Client: The target is the Microcin J25-processing protein McjB C-terminal domain-containing protein from Pseudomonadota: MDINAIILKAKLGRTRKDAQVDTCSVFAAALYDFLIDRGIPTKMVTAVKQGLGAWAHSVVEVDGQYYDSLGEFSISIYRERARIHPSVNTDIAYVPDSRAECFEEEFIEMYNFYLRMLNKAAA

The starting antibody Fv, numbered sequentially along each chain, is: VH: EVQLVESGGGLVQPGGSLRLSCAASGFTFSGKFMTWVRQAPGKGLEWVSYIQDLLNETYYADSVKGRFTISRDNSKNTLYLQMNSLRAEDTAVYYCAREKMGSLSSALDVWGQGTLVTVSS VL: DIQMTQSPSSLSASVGDRVTITCQASQDIFHYLNWYQQKPGKAPKLLIYDADTLQTGVPSRFSGSGSGTDFTFTISSLQPEDIATYYCQQTYSFPRTFGQGTKVEIK

Co-folded model of the target and the binder:
């Protein structure tokens, strides 16, 4: 299964950007369930900027690779998206994610939308 | 509804202590980055302290370092600020605030209404 | 510490006017800048994060721009409910620092 291709094919529209910030845990939960339902060993993790940063981002890990609403995720991709100046030292740690936030009442419709679009992209 | 409510402010003499509490509701508290910000009467905003439990990091403004301790109890959805050796210049409204998840600039997207601390003889 | 200098310290304008507030950092903070609104007797409210990104639910008349050391906050058409003090905040380094604030009033 080409996970990156499925994510990019999913018709998320304007919500793709929202899933990079406010709803990243909701998208990660939908992607996690989509992959688990297909028998793919998957973990949901939080990427945390090390040091003085206050940045945290929910992602999915499969076989040492990380994914979010823009496809593959890595430290180099984070630095590009975050417009990190080359002189700034940045690293990321990955910690287990509880998944608790993604099922708060206000996010259930968004979760169902993400899951539906992933299922359609895989069909 | 997402909400933060501070309590524990009051009048205290110089050298005294207070413990502020910030009760969180309407969102998952565990894993959130939390900050205290204060505002002296008629003055601007001053960042005080920061805590996050994903990597167990805390930071303090130089003006409070060694005197204030930020902590949290995730089982009670509560943030704390223990303030010791209080001085007149610590007189302020104290706000707790939640940092926006995924914000590149560590923005504070939810604030409490504040609790007043007055340090006076 | 990174010092943040806002200009002007206060201003008075008519409803419908374009209002511009500037914020200058004492060193390069790249795009690590936020703007907050504080109405009298209320807690601050986030308007703009990452220098130019509008917080969800904030009216489109508010905008931010800039990077490096010079930042601008704009209200395109001032409304009566925009009476407040506005603060910039850098988060590039600890300690986090705010500008001194800009008080906006209606004529």
């Amino acid at each position: 299964m080409d996970i990156n291709a499925i994510i990019l094919k999913a018709k998320l529209g304007r919500t793709r950007k929202d899933a990079q910030v406010d709803t990243c845990s909701v998208f990660a939960a939908a992607l996690y369930d989509f992959l688990i339902d297909r028998g793919i060993p998957t973990k949901m993790v939080t990427a945390v900027k090390q040091g003085l940063g206050a940045w945290a981002h929910s992602v999915v890990e499969v076989d040492g690779q990380y994914y979010d609403s823009l496809g593959e995720f890595s430290i180099s991709i984070y630095r590009e998206r975050a417009r990190i100046h080359p002189s700034v030292n940045t690293d990321i740690a990955y910690v287990p994610d509880s998944r608790a936030e993604c099922f708060e009442e206000e996010f259930i419709e968004m979760y169902n939308f993400y899951l539906r679009m992933l299922n359609k992209a895989a069909a | 509804e997402v909400q933060l409510v501070e309590s524990g402010g009051g009048l205290v003499q110089p050298g005294g202590s207070l413990r502020l509490s910030c009760a969180a509701s309407g969102f998952t508290f565990s894993g959130k980055f939390m900050t205290w910000v204060r505002q002296a009467p008629g003055k601007g905003l001053e960042w005080v302290s920061y805590i996050q439990d994903l990597l167990n990091e805390t930071y303090y403004a130089d003006s409070v370092k060694g005197r204030f301790t930020i902590s949290r109890d995730n089982s009670k959805n509560t943030l704390y600020l223990q303030m010791n050796s209080l001085r007149a210049e610590d007189t302020a409204v104290y706000y707790c605030a939640r940092e926006k998840m995924g914000s590149l600039s560590s923005a504070l997207d939810v604030w409490g209404q504040g609790t007043l601390v007055t340090v006076s003889s | 510490d990174i010092q943040m200098t806002q200009s002007p310290s206060s201003l008075s304008a008519s409803v419908g006017d374009r209002v511009t507030i500037t914020c200058q950092a004492s060193q390069d903070i790249f795009h690590y800048l936020n703007w907050y609104q504080q109405k009298p007797g209320k807690a601050p409210k986030l308007l703009i994060y990452d220098a130019d990104t509008l917080q969800t639910g904030v009216p489109s008349r508010f905008s931010g721009s800039g990077s490096g050391t010079d930042f601008t906050f704009t209200i395109s058409s001032l409304q009566p409910e925009d009476i407040a003090t506005y603060y910039c905040q850098q988060t590039y380094s600890f300690p986090r620092t705010f500008g001194q604030g800009t008080k906006v009033e209606i004529k």

Consultant: All structures and binding effects here come from computer prediction, not laboratory measurement.

Client: What does VH F33->I do?

Consultant: F33, in CDR-H1, rests against target A54, W55 and A56. The mutant is predicted to bind worse and has no reliable docked structure. A branched isoleucine probably cannot cover that stretch as a flat ring does.

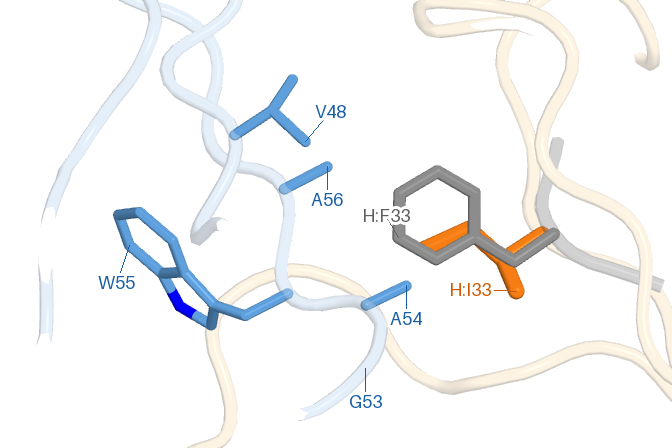
VH F33->I near target A54, W55 and A56, with the old side chain gray, the new one orange and target residues blue. Here and below, any dashes link polar atoms that lie close in one sampled model; a bond that most other predictions lack is treated as absent in the text.

Client: And VH L104->F with VL Y32->F and VL Y92->F?

Consultant: L104, in CDR-H3, contacts target A82, while Y32 grazes target K49 and I84, and Y92 meets target V88. Together the swaps are expected to enhance affinity, and this becomes the template. F104 spans target W55, Y78, R81 and A82, F32 sits against I84, and F92 keeps V88. Broader nonpolar contact may help, though this mutant alone cannot apportion credit.

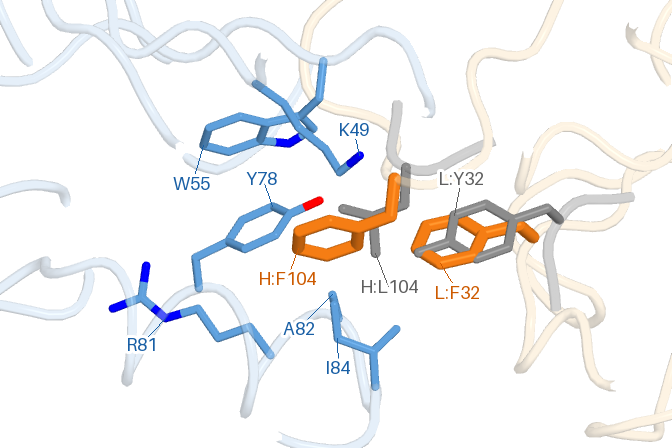
VH L104->F and VL Y32->F with target K49, W55, Y78, R81, A82 and I84.

Client: How about VL F30->Y?

Consultant: This CDR-L1 ring lies against target I84, H85 and V88. Predicted binding is stronger, so Y30 joins the template. It keeps those neighbors, and VH L54 picks up target T46, but nothing clearly explains the hydroxyl's benefit.

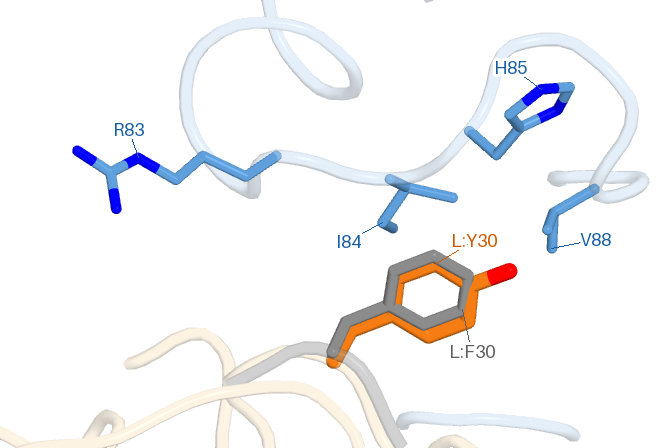
VL F30->Y beside target I84, H85 and V88.

Client: VL H31->S?

Consultant: H31 both leans on target R83 and hydrogen-bonds to it. The mutant is expected to be a much weaker binder, and its placement is uncertain. Serine is probably too short to replace the ring's contact.

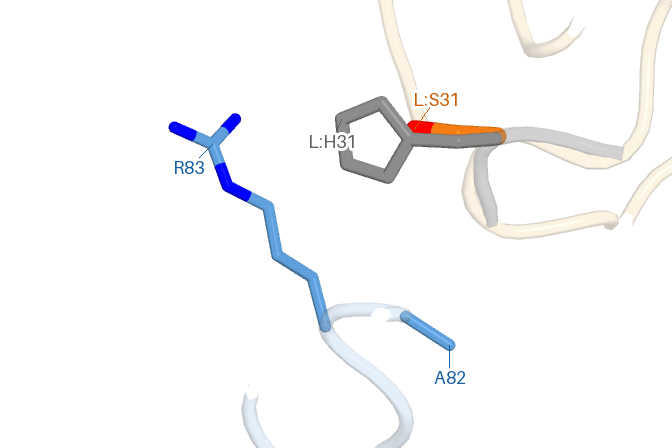
VL H31->S overlaid on the template's pose, with target A82 and R83.

Client: What happens with VH S103->A?

Consultant: S103, in CDR-H3, only brushes target V21 and W55. Predicted binding is essentially unchanged, and the template keeps serine. Alanine is equally peripheral, although VL F92 loses target L52. The serine hydroxyl apparently contributes little.

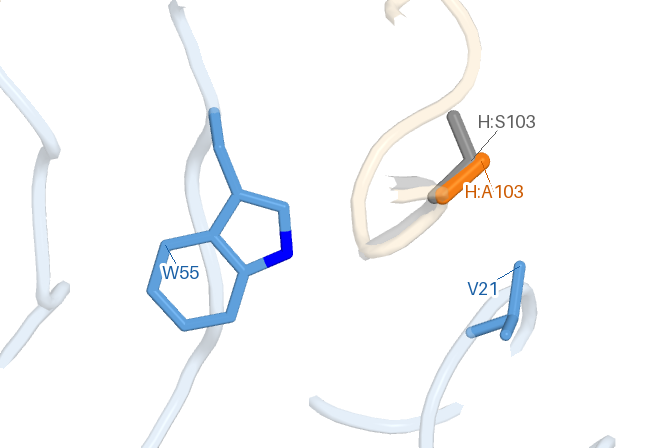
VH S103->A near target V21 and W55.

Client: Take VH L54->I, VH E57->R and VL F94->Y together.

Consultant: In CDR-H2, L54 contacts target T46, V48 and V95, and E57 hydrogen-bonds to target Q50. F94, in CDR-L3, meets target G51 and A54. The combination is computed to be highly unfavorable and yields no trustworthy pose. Altered branching, reversed charge or the added hydroxyl could each be responsible.

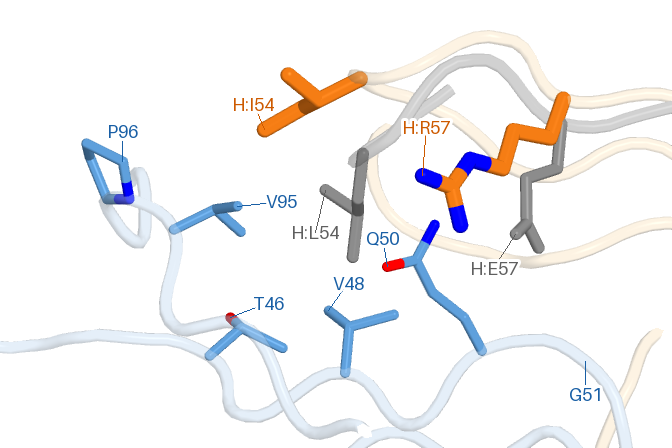
VH L54->I and VH E57->R overlaid on the template's pose, with target T46, V48, Q50 and V95.

Client: What about reverting with VH F104->L?

Consultant: F104 touches target W55, Y78, R81 and A82. The reversion is expected to reduce affinity. Leucine holds only Y78 and A82, and VH E57 loses contact with target Q50. This isolates a benefit of F104, probably from its ring filling the space between W55 and the target's helix.

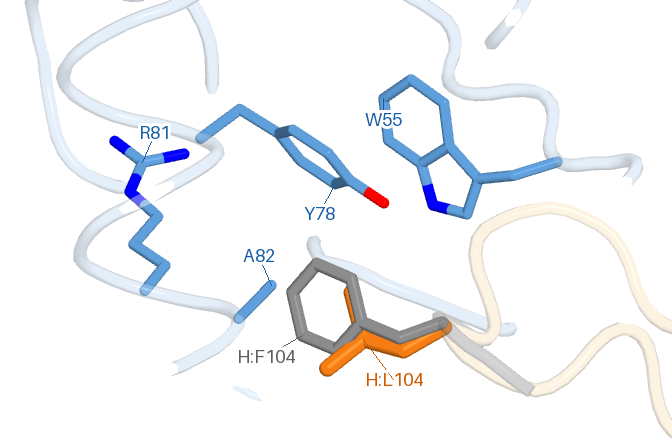
VH F104->L among target W55, Y78, R81 and A82.

Client: VH L54->A?

Consultant: L54 covers target T46, V48 and V95, all on strands. This mutant is predicted to bind worse. Alanine scarcely reaches the valines, and VH F33 loses target W55, suggesting the patch needs more nonpolar bulk.

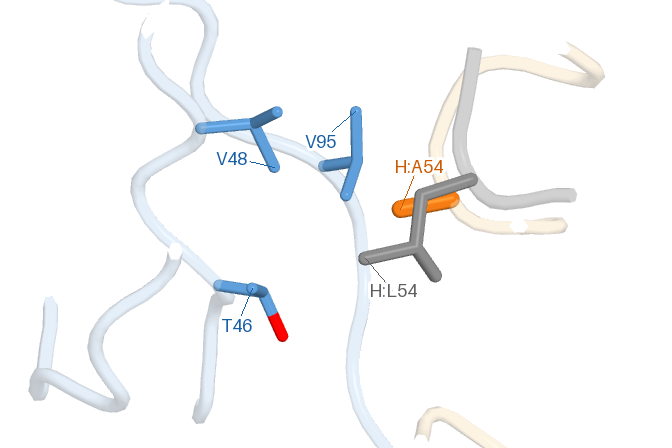
VH L54->A facing target T46, V48 and V95.

Client: And VH L54->N?

Consultant: With asparagine replacing leucine on that same patch, predicted binding is far weaker. N54 retains only target V95, and VH L55 loses target V48 and A93. New hydrogen bonds, from VH S103 to target W55 and VL H31 to target A82, do not compensate. A polar amide likely suits this greasy surface poorly.

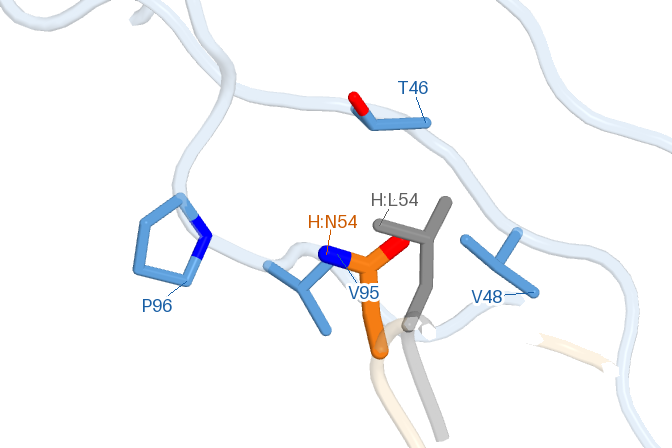
VH L54->N with target T46, V48 and V95.

Client: What does VH M101->F do?

Consultant: M101, in CDR-H3, touches target C24 and A56. The swap is computed to be favorable and enters the template. Phenylalanine keeps both contacts and adds target T46 and H57, so its broad, rigid ring probably fills this site more fully.

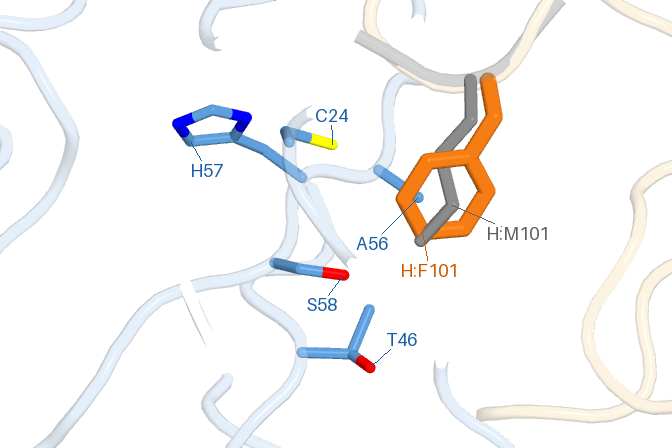
VH M101->F among target C24, T46, A56 and H57.

Client: Consider VH Q52->N, VH S103->V and VL Y30->F.

Consultant: Q52 skims target V48, S103 skims target V21 and W55, and Y30 rests on target I84, H85 and V88. The mutant is expected to be a weaker binder. N52 and F30 keep the same neighbors, while V103 contacts target Q20, W55, H57 and Y78, with a backbone hydrogen bond to Q20. However, VH G102 and F104 lose interactions with W55, VL H31 loses target R83, and VH D109 nears the like-charged target D22. Valine may displace the loop, but undoing Y30 could also contribute.

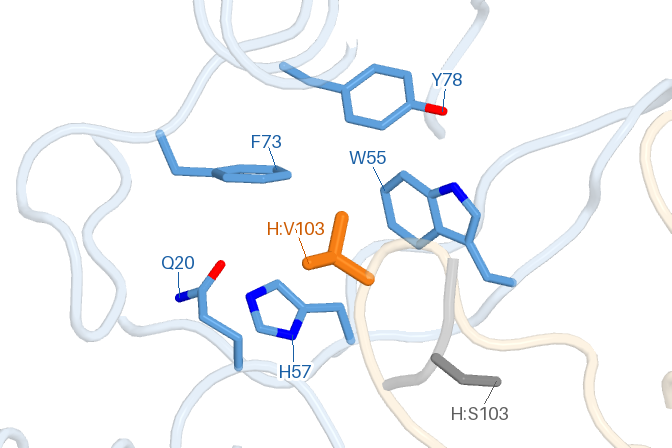
VH S103->V with the template overlaid on the mutant's pose, near target Q20, W55, H57 and Y78.

Client: How does VH L54->M fare?

Consultant: Here methionine takes leucine's place against target T46, V48 and V95. It is expected to reduce affinity sharply. M54 misses V95, and although VL Y49 gains target V21, VL F32 loses target G53 and VL D50 loses its hydrogen bond to target R83. Leucine's shape seems to matter as well as its hydrophobicity.

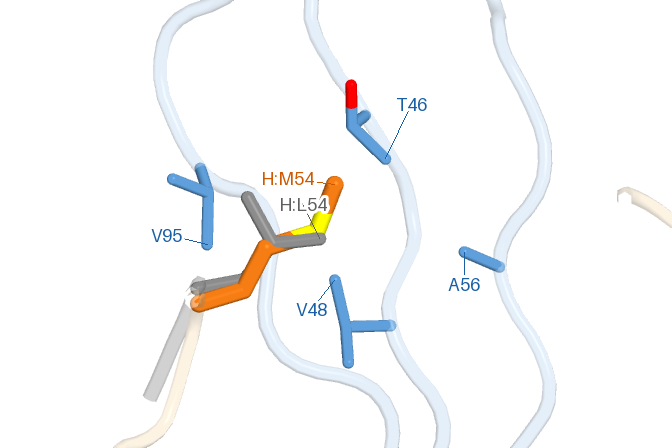
VH L54->M beside target T46, V48 and V95.

Client: VL H31->T?

Consultant: In the current template, H31 lies against target R83. The mutant is predicted to bind much worse. Threonine makes only glancing contact with target A82 and R83. Like serine, it probably lacks histidine's reach and flat face.

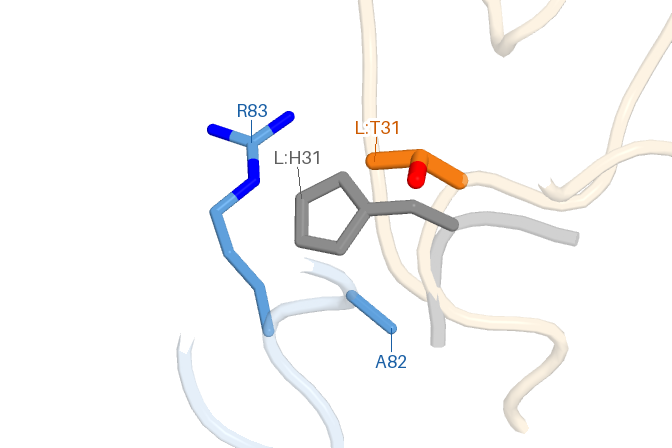
VL H31->T near target A82 and R83.

Client: And VH F104->Y?

Consultant: F104 sits among target W55, Y78, R81 and A82. Adding the hydroxyl is computed to be strongly unfavorable. Tyrosine keeps all four neighbors, while VL F32 loses target G53, so the contacts explain little. The hydroxyl may be crowded or buried without a partner.

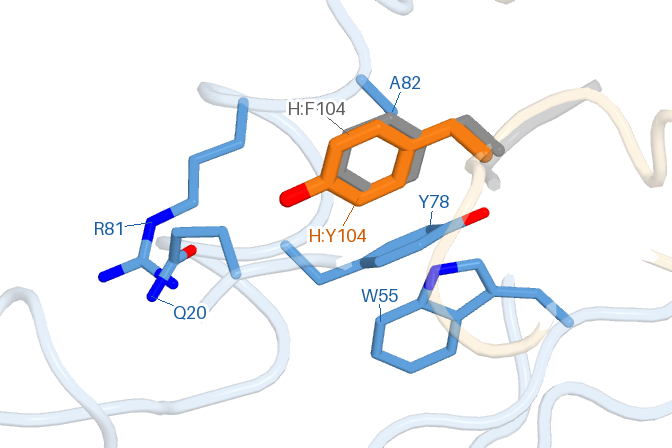
VH F104->Y among target W55, Y78, R81 and A82.

Client: What about VH T28->R, VH L55->T and VL S93->M?

Consultant: T28, in CDR-H1, hydrogen-bonds to target E104 through both side chain and backbone. L55 contacts target V48, Q50 and A93, and S93 grazes target L52. Predicted binding is much weaker. R28 gains a salt bridge to target D97 and touches target C102, but keeps only the backbone bond to E104. T55 hardly reaches V48, and M93 stays marginal. VH F101 gains target S58, while VL F32 loses target G53. Losing leucine's coverage is a plausible cause, though no swap is isolated.

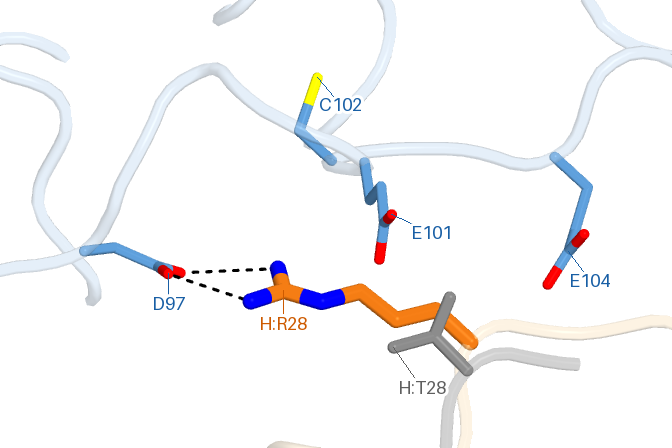
VH T28->R near target D97, C102 and E104.

Client: VH L55->G?

Consultant: This removes the side chain lying on target V48, Q50 and A93. The mutant is expected to be a far weaker binder, with no dependable pose. Glycine probably leaves that surface uncovered and loosens CDR-H2.

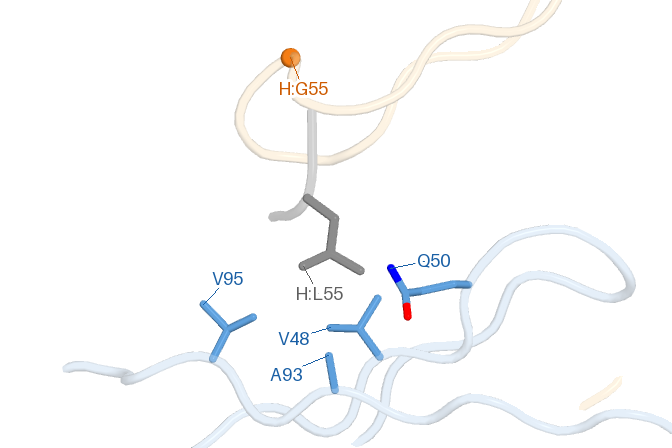
VH L55->G overlaid on the template's pose, with target V48, Q50 and A93.

Client: Which design comes out best?

Consultant: The template carrying VH M101->F and L104->F, plus VL F30->Y, Y32->F and Y92->F. It is predicted to bind far better than the start, with a confidently modelled interface: VH: EVQLVESGGGLVQPGGSLRLSCAASGFTFSGKFMTWVRQAPGKGLEWVSYIQDLLNETYYADSVKGRFTISRDNSKNTLYLQMNSLRAEDTAVYYCAREKFGSFSSALDVWGQGTLVTVSS VL: DIQMTQSPSSLSASVGDRVTITCQASQDIYHFLNWYQQKPGKAPKLLIYDADTLQTGVPSRFSGSGSGTDFTFTISSLQPEDIATYYCQQTFSFPRTFGQGTKVEIK

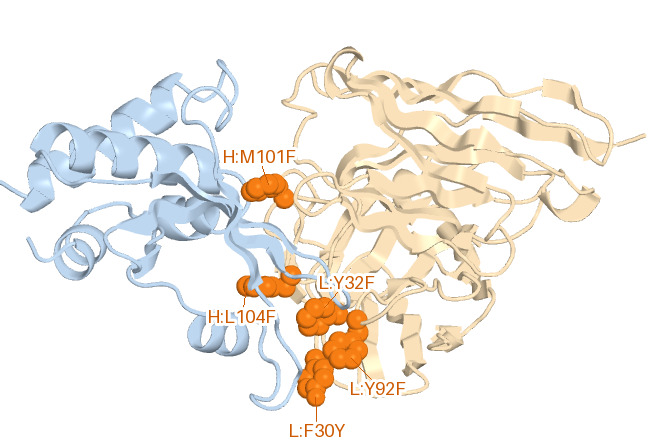
The whole final complex, with the target pale blue, the binder pale orange and side chains that differ from the start as orange spheres.

Client: So what does this target want from a binder?

Consultant: The predictions favor closely fitted nonpolar side chains. That means phenylalanine at VH 33 over target A54 to A56, at VH 101 between target C24 and H57, and at VH 104 between target W55 and the helix. They favor leucines at VH 54 and 55 on the strands around target V48, and VL Y30 and H31 along the target loop from R83 to V88.

Polar contacts accompany these in the model, though none is tested alone: VH K100 with target D22, VH T28 with target E104, VL D52 with target R83, and the VH G102 backbone with target W55 and A56.

The predictions argue against shrinking VH 33, 54, 55, 104 or VL 31, putting asparagine or methionine at VH 54, or adding a hydroxyl at VH 104. VH 103 tolerates alanine, but extra contacts there or elsewhere are no sure gain when established ones are lost.